# Shaping a nanobody against ACR123Cp

Let's begin with an arginine. It sat on a helix of our target, ACR123Cp from Eremothecium, offering a positive charge at the end of a long, partly greasy arm. The binder facing it was a nanobody of 120 residues.

Here is the target: MTQTKTADYTVSTLGGDDVRLLVTMPVELTASKKVPVSIVVSGRCDGVNEELAATVYGVPYKGSDVVTSVLLDTADNRIRDFGSTFCRVLVKKVGLPCYVSVSSSVGRMLDSGDQLAVIRKALEHLTS

And here is the starting nanobody: QVQLQESGGGLVQAGGSLRLSCAASGSISRFNLVGWYRQAPGKQRELVAHSASGGSANYADSVKGRFTISRDNAKNTVYLQMNSLKPEDTAVYYCNALRLRGSYDIEDYWGQGTQVTVSS

Computed backbone of the complex, before any changes:
């Protein structure tokens, strides 16, 4: 029986407001167990309610490939593209199915450099 | 495999200037993000400045207006121009480069660091 854990932390950015990450994952990351990793990324804006805008699911595929599917889509291509990139990188790194959900406010707050830094920070948490 | 080597650190009086250089053993134009971090004794490493591919640059509030990050792709070098230095800028400064290779792999490279000491 696989145990899961949830962590909530804040990533400071240079290009915008802080980003919140809610990470749910198996206690032991092993490729032999197919328990998924889930990340919810939200922004913090004064007076703005957080709404989920995109959810991307990804799985490992033959060799080093990753297959993703957009389960919840948005008209804002930047939010979907961020979620998709995050999901692909996450799956490649951990070798498990992954869900990445992104709130509507995150795409407005992060430039492309901050997006990659947020992804890197999440990976450090998962693999440390 | 890319190696990063910082230089240009040293001792400087408050109000002075230094320019840090980060020489890369490979092309820096392939990196999605290059940046400078610093770590003061007993503190966590903190982001100071970063420069995205395509030229946007962002700075920590504590250095905004005083520090400037730049690149020279022909020399494969990243610079941090530090003006109006304060004692609280004293730290080891590290160069960092991130590359998203293909659609999946983040490659993360760090230099060994260069000491900056600002005396009052």
């Amino acid at each position: 029986m696989t145990q899961t854990k949830t962590a909530d932390y804040t990533v400071s950015t240079l290009g915008g407001d802080d980003v919140r990450l809610l990470v749910t994952m198996p206690v032991e990351l092993t490729a032999s167990k197919k328990v998924p990793v889930s990340i919810v990324v939200s922004g913090r804006c004064d007076g703005v309610n957080e709404e989920l805008a995109a959810t991307v699911y990804g799985v490992p595929y033959k060799g080093s490939d990753v297959v993703t599917s957009v389960l919840l889509d948005t008209a804002d291509n930047r939010i979907r593209d961020f979620g998709s990139t995050f999901c692909r990188v996450l799956v490649k790194k951990v070798g498990l199915p992954c869900y990445v959900s992104v709130s509507s406010s995150v795409g407005r707050m992060l430039d492309s450099g901050d997006q990659l830094a947020v992804i890197r920070k999440a990976l450090e948490h998962l693999t440390s | 495999q890319v190696q990063l080597q910082e230089s240009g650190g040293g001792l400087v009086q408050a109000g002075g200037s230094l320019r840090l250089s980060c020489a890369a053993s490979g092309s820096i134009s392939r990196f999605n993000l290059v940046g400078w971090y610093r770590q003061a004794p007993g503190k966590q490493r903190e982001l100071v400045a970063h420069s995205a591919s395509g030229g946007s640059a962002n700075y920590a509030d504590s250095v905004k207006g005083r520090f400037t990050i730049s690149r020279d792709n022909a020399k494969n070098t990243v610079y941090l121009q530090m003006n109006s230095l304060k004692p609280e800028d004293t730290a080891v400064y590290y160069c960092n480069a991130l590359r998203l290779r293909g659609s999946y792999d983040i490659e993360d490279y760090w230099g060994q660091g260069t000491q900056v000491t600002v005396s009052s």

Every structure and outcome you will hear about was predicted computationally, and none was checked by experiment. Residues are numbered sequentially along each chain, with no antibody numbering scheme.

That arginine was the target's Arg120, and it shared a helix with Gly113, Asp114, Leu116 and Ile119. Another helix supplied Arg88, Val89 and Lys92, while Leu14 and Asp111 lay in loops. Each design was made from the best one so far, which I'll call the working design.

## Leucine 33 to tyrosine, tyrosine 59 to isoleucine

The predicted affinity conferred by leucine 33 to tyrosine with tyrosine 59 to isoleucine roughly equalled that of the starting nanobody, so we kept the original. In CDR1, tyrosine lay against the target's Gly113 as leucine had. Glycine has no side chain, which may have left room for the ring. Position 59, in CDR2, only grazed the target's Leu14 either way.

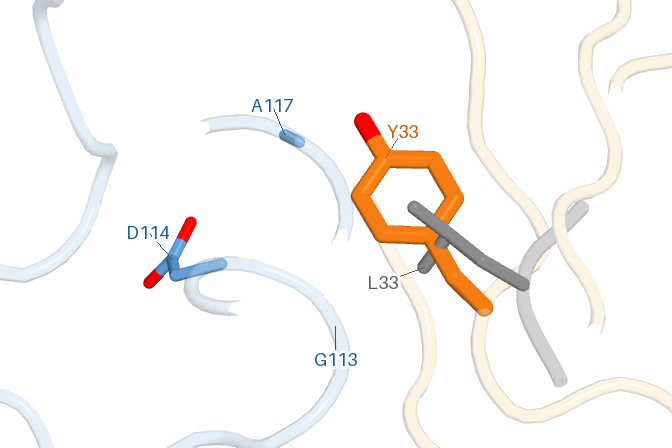
Leucine 33 to tyrosine near the target's Gly113, Asp114 and Ala117, with the old side chain gray, the new one orange and target residues blue. Here and below, any dashes link polar atoms that lie close in one sampled model; a bond that most other predictions lack is treated as absent in the text.

## Aspartate 108 to glycine

With aspartate 108 to glycine introduced, the predicted affinity fell. This CDR3 aspartate had formed a salt bridge with the target's Arg120, though it also sat near the like charge of the target's Glu124. Glycine made no lasting contact. I take it that the bridge was worth more than the repulsion cost, although glycine may also have loosened the loop.

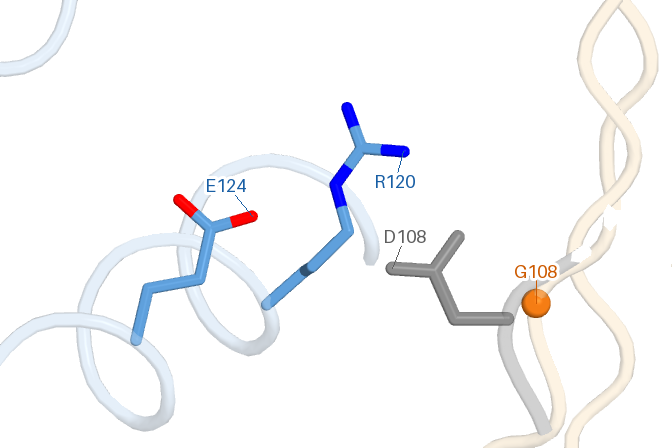
Aspartate 108 to glycine, with the target's Arg120 and Glu124.

## Leucine 98 to alanine

The leucine 98 to alanine form gripped the target less tightly in the model. From CDR3, leucine had rested on the target's Leu116 and Arg120, which alanine could hardly reach. The binder shifted, and its Leu47 and Asn58 lost their respective contacts with the target's Leu14 and Asp111. So the leucine probably helped seat the whole nanobody.

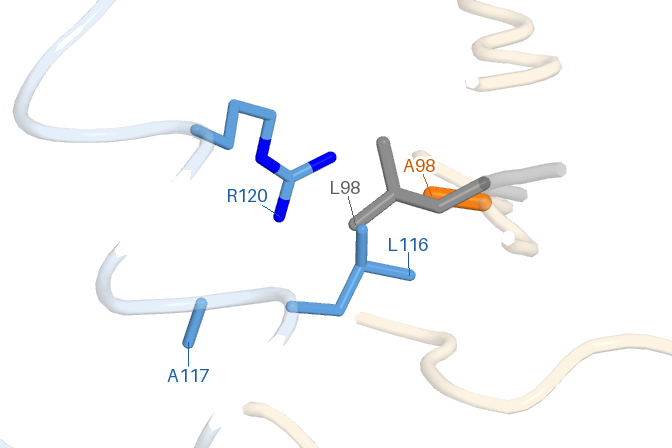
Leucine 98 to alanine, with the target's Leu116, Ala117 and Arg120.

## Leucine 33 to serine, aspartate 108 to tryptophan

Leucine 33 to serine with aspartate 108 to tryptophan left the predicted hold far looser than the working design's. The model could not place the binder with confidence, so I have no new contacts to describe. Serine took away hydrophobic bulk beside the target's Gly113, and tryptophan removed the charge that had paired with Arg120. Either could have contributed.

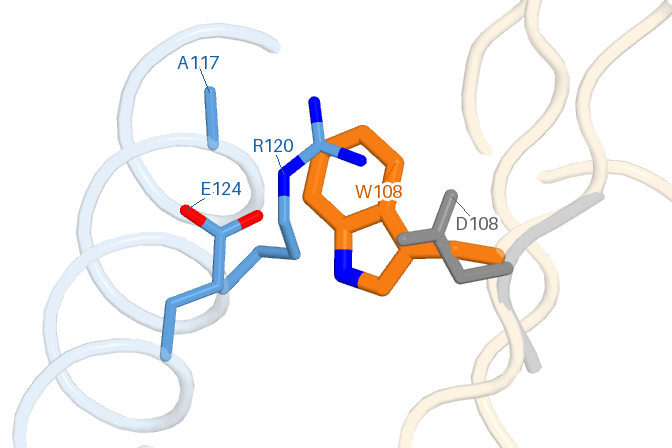
Aspartate 108 to tryptophan, with the variant laid onto the earlier design's pose beside the target's Ala117, Arg120 and Glu124.

## Leucine 98 to tyrosine

Following leucine 98 to tyrosine, the complex showed impaired predicted binding. The ring still met the target's Leu116 and Arg120, but the binder's Ile106 lost touch with the target's Ile119. Put that beside the alanine, and position 98 seemed to need a close fit, with one replacement too small and the other perhaps crowding its neighbours.

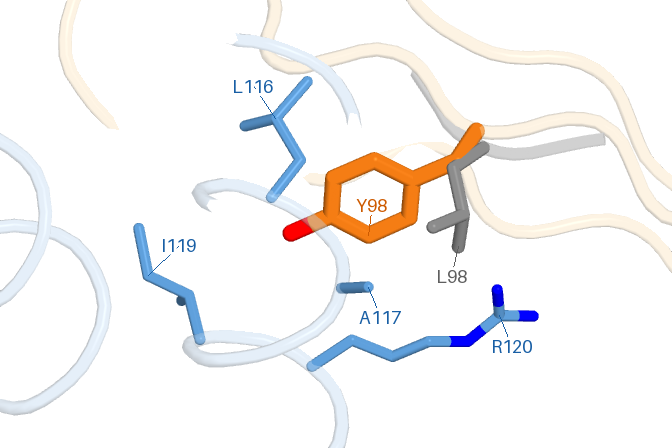
Leucine 98 to tyrosine, with the target's Leu116, Ala117, Ile119 and Arg120.

## Asparagine 32 to leucine, tyrosine 59 to tryptophan

The computed affinity with asparagine 32 to leucine and tyrosine 59 to tryptophan trailed far behind the working design's. No reliable pose emerged. Asn32, in CDR1, had leaned on the target's hydrophobic Leu116, so leucine might have looked a natural partner, and the binder's Tyr59 had scarcely met the target. Those contacts did not explain the loss, and I can't divide it between the mutations.

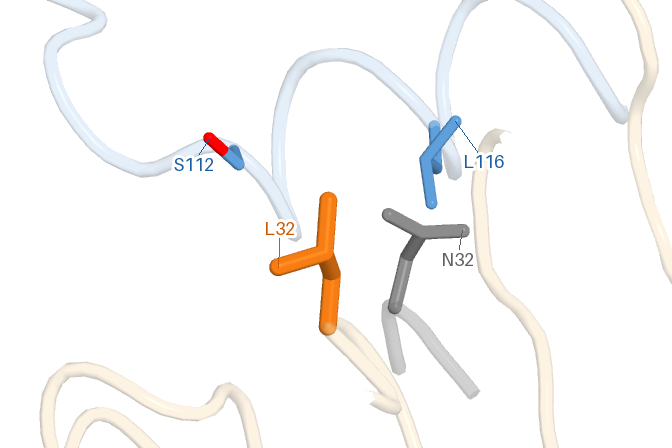
Asparagine 32 to leucine, with the target's Ser112 and Leu116.

## Leucine 33 to phenylalanine, aspartate 108 to tyrosine

With leucine 33 to phenylalanine and aspartate 108 to tyrosine introduced, the predicted affinity fell sharply. Again the binder found no convincing position. A ring facing the target's Gly113 had been tolerated earlier, whereas every design lacking Asp108 had suffered. That made me suspect the lost salt bridge to Arg120, though this pair could not prove it.

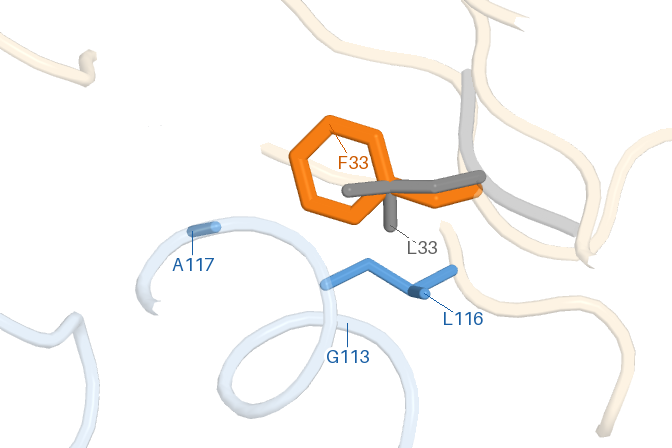
Leucine 33 to phenylalanine, with the target's Gly113, Leu116 and Ala117.

## Alanine 52 to isoleucine

The alanine 52 to isoleucine form was predicted to grip about as tightly as the working design, and was not retained. This CDR2 alanine had only brushed the target's Ser112 and Gly113, while isoleucine settled against Asp111 and Gly113. Why no benefit? Perhaps an aspartate and a glycine offered little hydrophobic surface to bury.

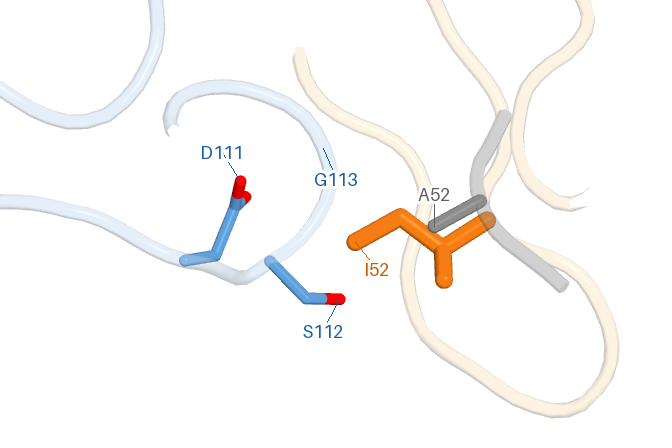
Alanine 52 to isoleucine, with the target's Asp111, Ser112 and Gly113.

## Leucine 33 to threonine, leucine 98 to aspartate

Leucine 33 to threonine with leucine 98 to aspartate left the modelled hold far looser. The binder's placement became uncertain. Both leucines, one on the target's Gly113 and the other on Leu116 and Arg120, had given way to smaller, polar residues. You might hope that aspartate would pair with the arginine, but burying a charge against Leu116 would likely be costly. Neither mutation was tested alone.

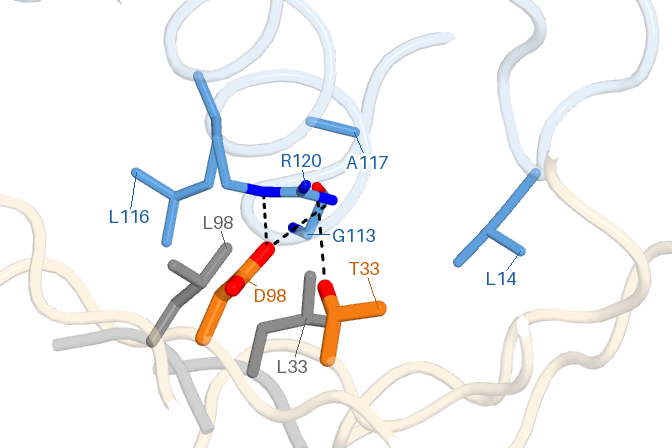
Leucine 98 to aspartate and leucine 33 to threonine, with the target's Leu14, Gly113, Leu116, Ala117 and Arg120.

## Leucine 33 to isoleucine

Following leucine 33 to isoleucine, predicted binding was essentially unchanged, and leucine stayed. Isoleucine kept the contact with the target's Gly113 and added Ser112, while the binder's His50 gained a hydrogen bond to the target's Asp111. The position apparently accepted more than one hydrophobic shape, and extra contacts did not guarantee a gain.

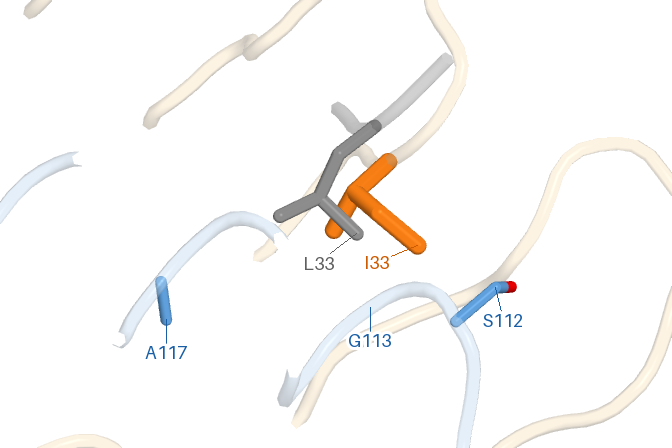
Leucine 33 to isoleucine, with the target's Ser112, Gly113 and Ala117.

## Serine 56 to threonine, asparagine 58 to lysine

The predicted affinity conferred by serine 56 to threonine with asparagine 58 to lysine exceeded that of the starting nanobody, and this became the working design. Both sat in CDR2. Asn58 had touched the target's Leu14 and hydrogen-bonded to Asp111. Lysine kept the Leu14 contact and formed salt bridges with Asp111 and Asp114. That is good chemistry for this spot: a hydrocarbon stem for the leucine and a positive tip for the acids. Thr56 made no persistent contact where serine had grazed Asp111, so lysine looked the likelier cause.

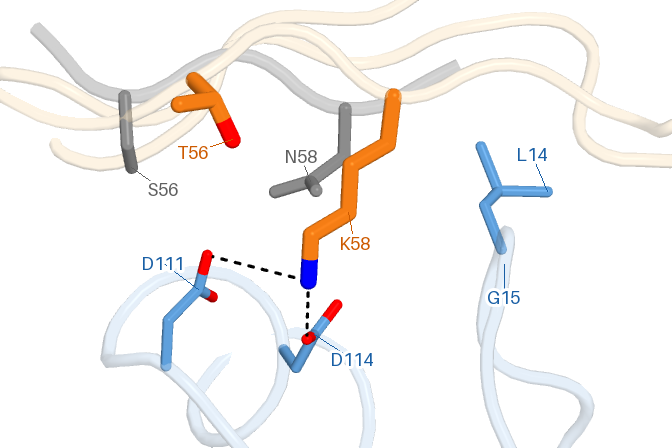
Asparagine 58 to lysine and serine 56 to threonine, with the target's Leu14, Gly15, Asp111 and Asp114.

## Asparagine 96 to lysine, tyrosine 104 to arginine

With asparagine 96 to lysine and tyrosine 104 to arginine introduced in CDR3, the computed affinity held about steady, and neither was carried forward. Lysine gave up asparagine's hydrogen bond to the target's Arg120. Tyr104 had lain across the target's Arg88, Val89 and Lys92; arginine kept Arg88 and hydrogen-bonded to the backbone of Ser64. Gains and losses may have cancelled.

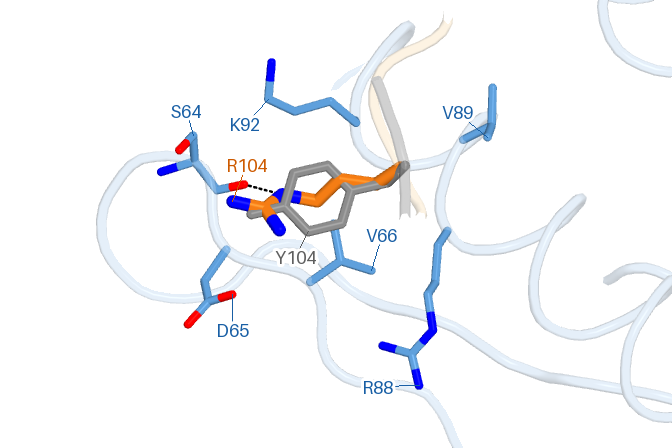
Tyrosine 104 to arginine, with the target's Ser64, Arg88, Val89 and Lys92 among the residues drawn.

## Lysine 58 to asparagine

The lysine 58 to asparagine form gripped less tightly in the prediction. Asparagine touched the target's Leu14 and Gly15, but the salt bridges to Asp111 and Asp114 were gone. Notice that the binder's Thr56 was still present. This reversal isolated the lysine, and supported crediting it with the earlier gain.

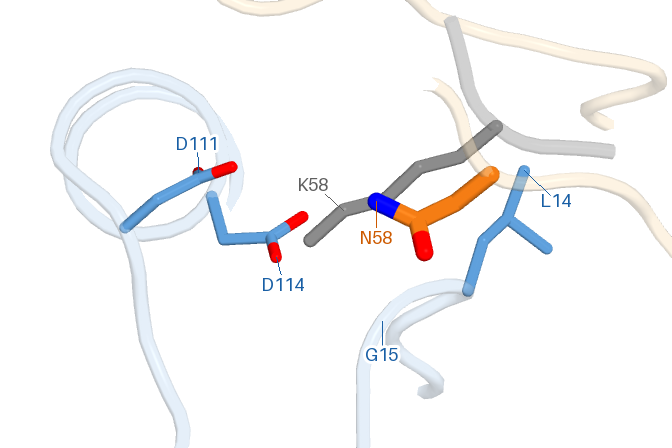
Lysine 58 to asparagine, with the target's Leu14, Gly15, Asp111 and Asp114.

## Asparagine 32 to leucine, lysine 58 to tyrosine

Asparagine 32 to leucine with lysine 58 to tyrosine left the expected hold far looser than the working design's. The nanobody adopted a different pose. Leu32 now met the target's Val89, Ile119, Arg120 and Leu123 as well as Leu116, while Tyr58, away from the aspartates, lay against Val94 and hydrogen-bonded to its backbone. Losing the salt bridges plausibly hurt, but Leu32 had also appeared in an earlier steep decline, so both remained suspects.

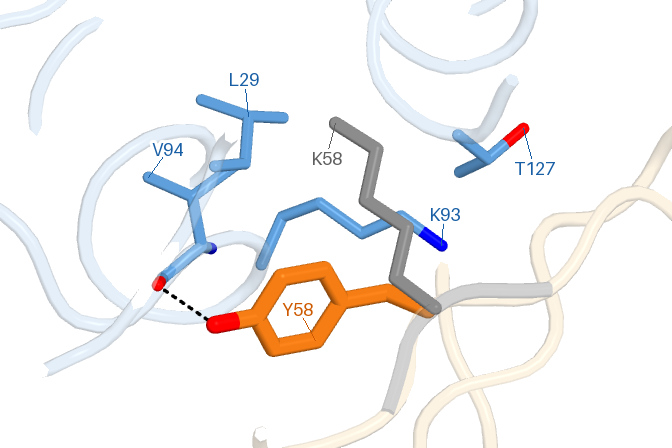
Lysine 58 to tyrosine, with the old binder laid onto the new pose near the target's Leu29, Lys93, Val94 and Thr127.

## Isoleucine 106 to leucine

Following isoleucine 106 to leucine, the complex showed improved predicted binding, and we had a new working design. This CDR3 residue still packed against the target's Val89 and Ile119, and now reached Arg120 too. Leucine branches farther from the backbone, which presumably suited this hydrophobic patch between the helices. The gain came even though the binder's Asn96 lost its hydrogen bond to Arg120, and its Asp105 a salt bridge to the target's Lys92.

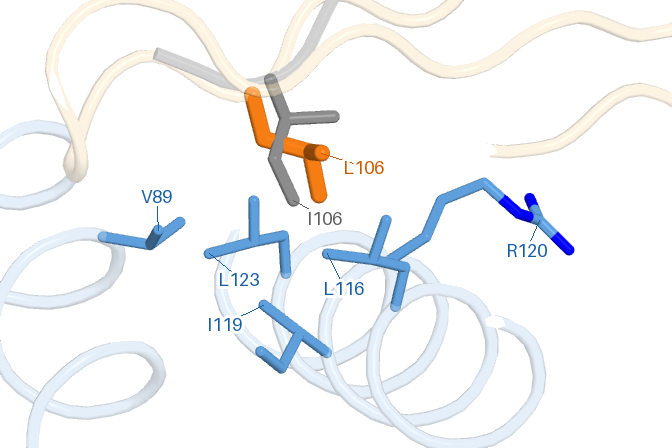
Isoleucine 106 to leucine, with the target's Val89, Leu116, Ile119, Arg120 and Leu123.

## Glycine 54 to aspartate

The modelled affinity conferred by glycine 54 to aspartate about equalled that of the working design, so glycine remained. Neither residue engaged the target from this CDR2 position, and the new charge probably just faced solvent. The binder's Tyr37 lost its hydrogen bond to the target's Arg120 at no evident cost.

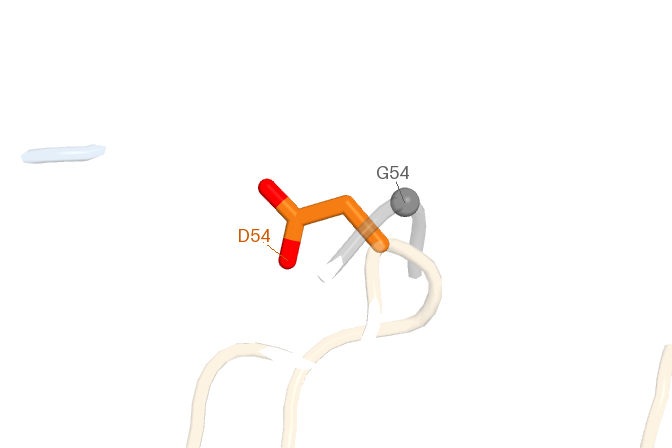
Glycine 54 to aspartate, with no target residue close enough to be drawn.

## Arginine 30 to serine, glutamate 107 to leucine

With arginine 30 to serine and glutamate 107 to leucine introduced, the predicted affinity rose, and both were kept. Neither position, in CDR1 and CDR3 respectively, made steady contact with the target before or after. Elsewhere, the binder's Leu33 gained a contact with the target's Leu116, and Tyr37 lost its bond to Arg120. The loops may have settled differently, but the contacts offered no clear explanation, and I can't credit either mutation alone.

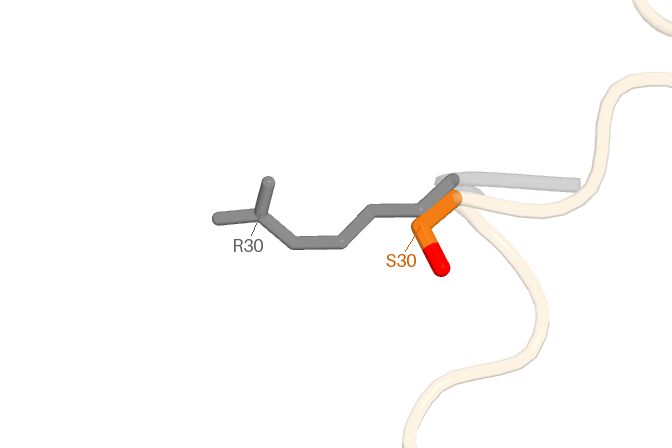
Arginine 30 to serine, with no target residue near enough to be drawn.

## The resulting nanobody

That design was the best overall, with a confidently modelled interface and predicted binding far better than at the start. It carried arginine 30 to serine, serine 56 to threonine, asparagine 58 to lysine, isoleucine 106 to leucine and glutamate 107 to leucine.

Here is its sequence: QVQLQESGGGLVQAGGSLRLSCAASGSISSFNLVGWYRQAPGKQRELVAHSASGGTAKYADSVKGRFTISRDNAKNTVYLQMNSLKPEDTAVYYCNALRLRGSYDLLDYWGQGTQVTVSS

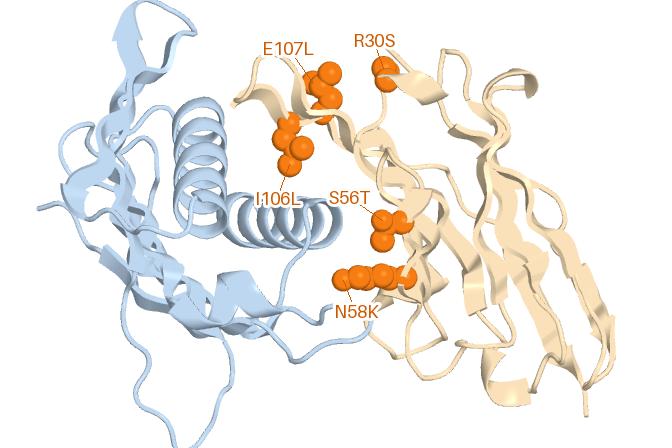
The whole final complex, with the target pale blue, the binder pale orange and side chains that differ from the start as orange spheres.

## What this target wants

So what should you take home? The predictions favored hydrophobic packing flanked by matched charges. On the binder, that meant aspartate at 108 for the target's Arg120, and lysine at 58 for Asp111 and Asp114. Between them, they favored leucine at 98 against the target's Leu116 and Arg120, and leucine at 106 against Val89, Ile119 and Arg120. The binder's position 33 accepted several sizeable side chains over Gly113, while its His50 hydrogen-bonded to Asp114 and its Ser103 to Arg88.

The predictions argued against removing either of those binder charges, and against shrinking or enlarging Leu98. Leucine at 32 and small polar residues at 33 also deserve caution, though they were only seen alongside other mutations.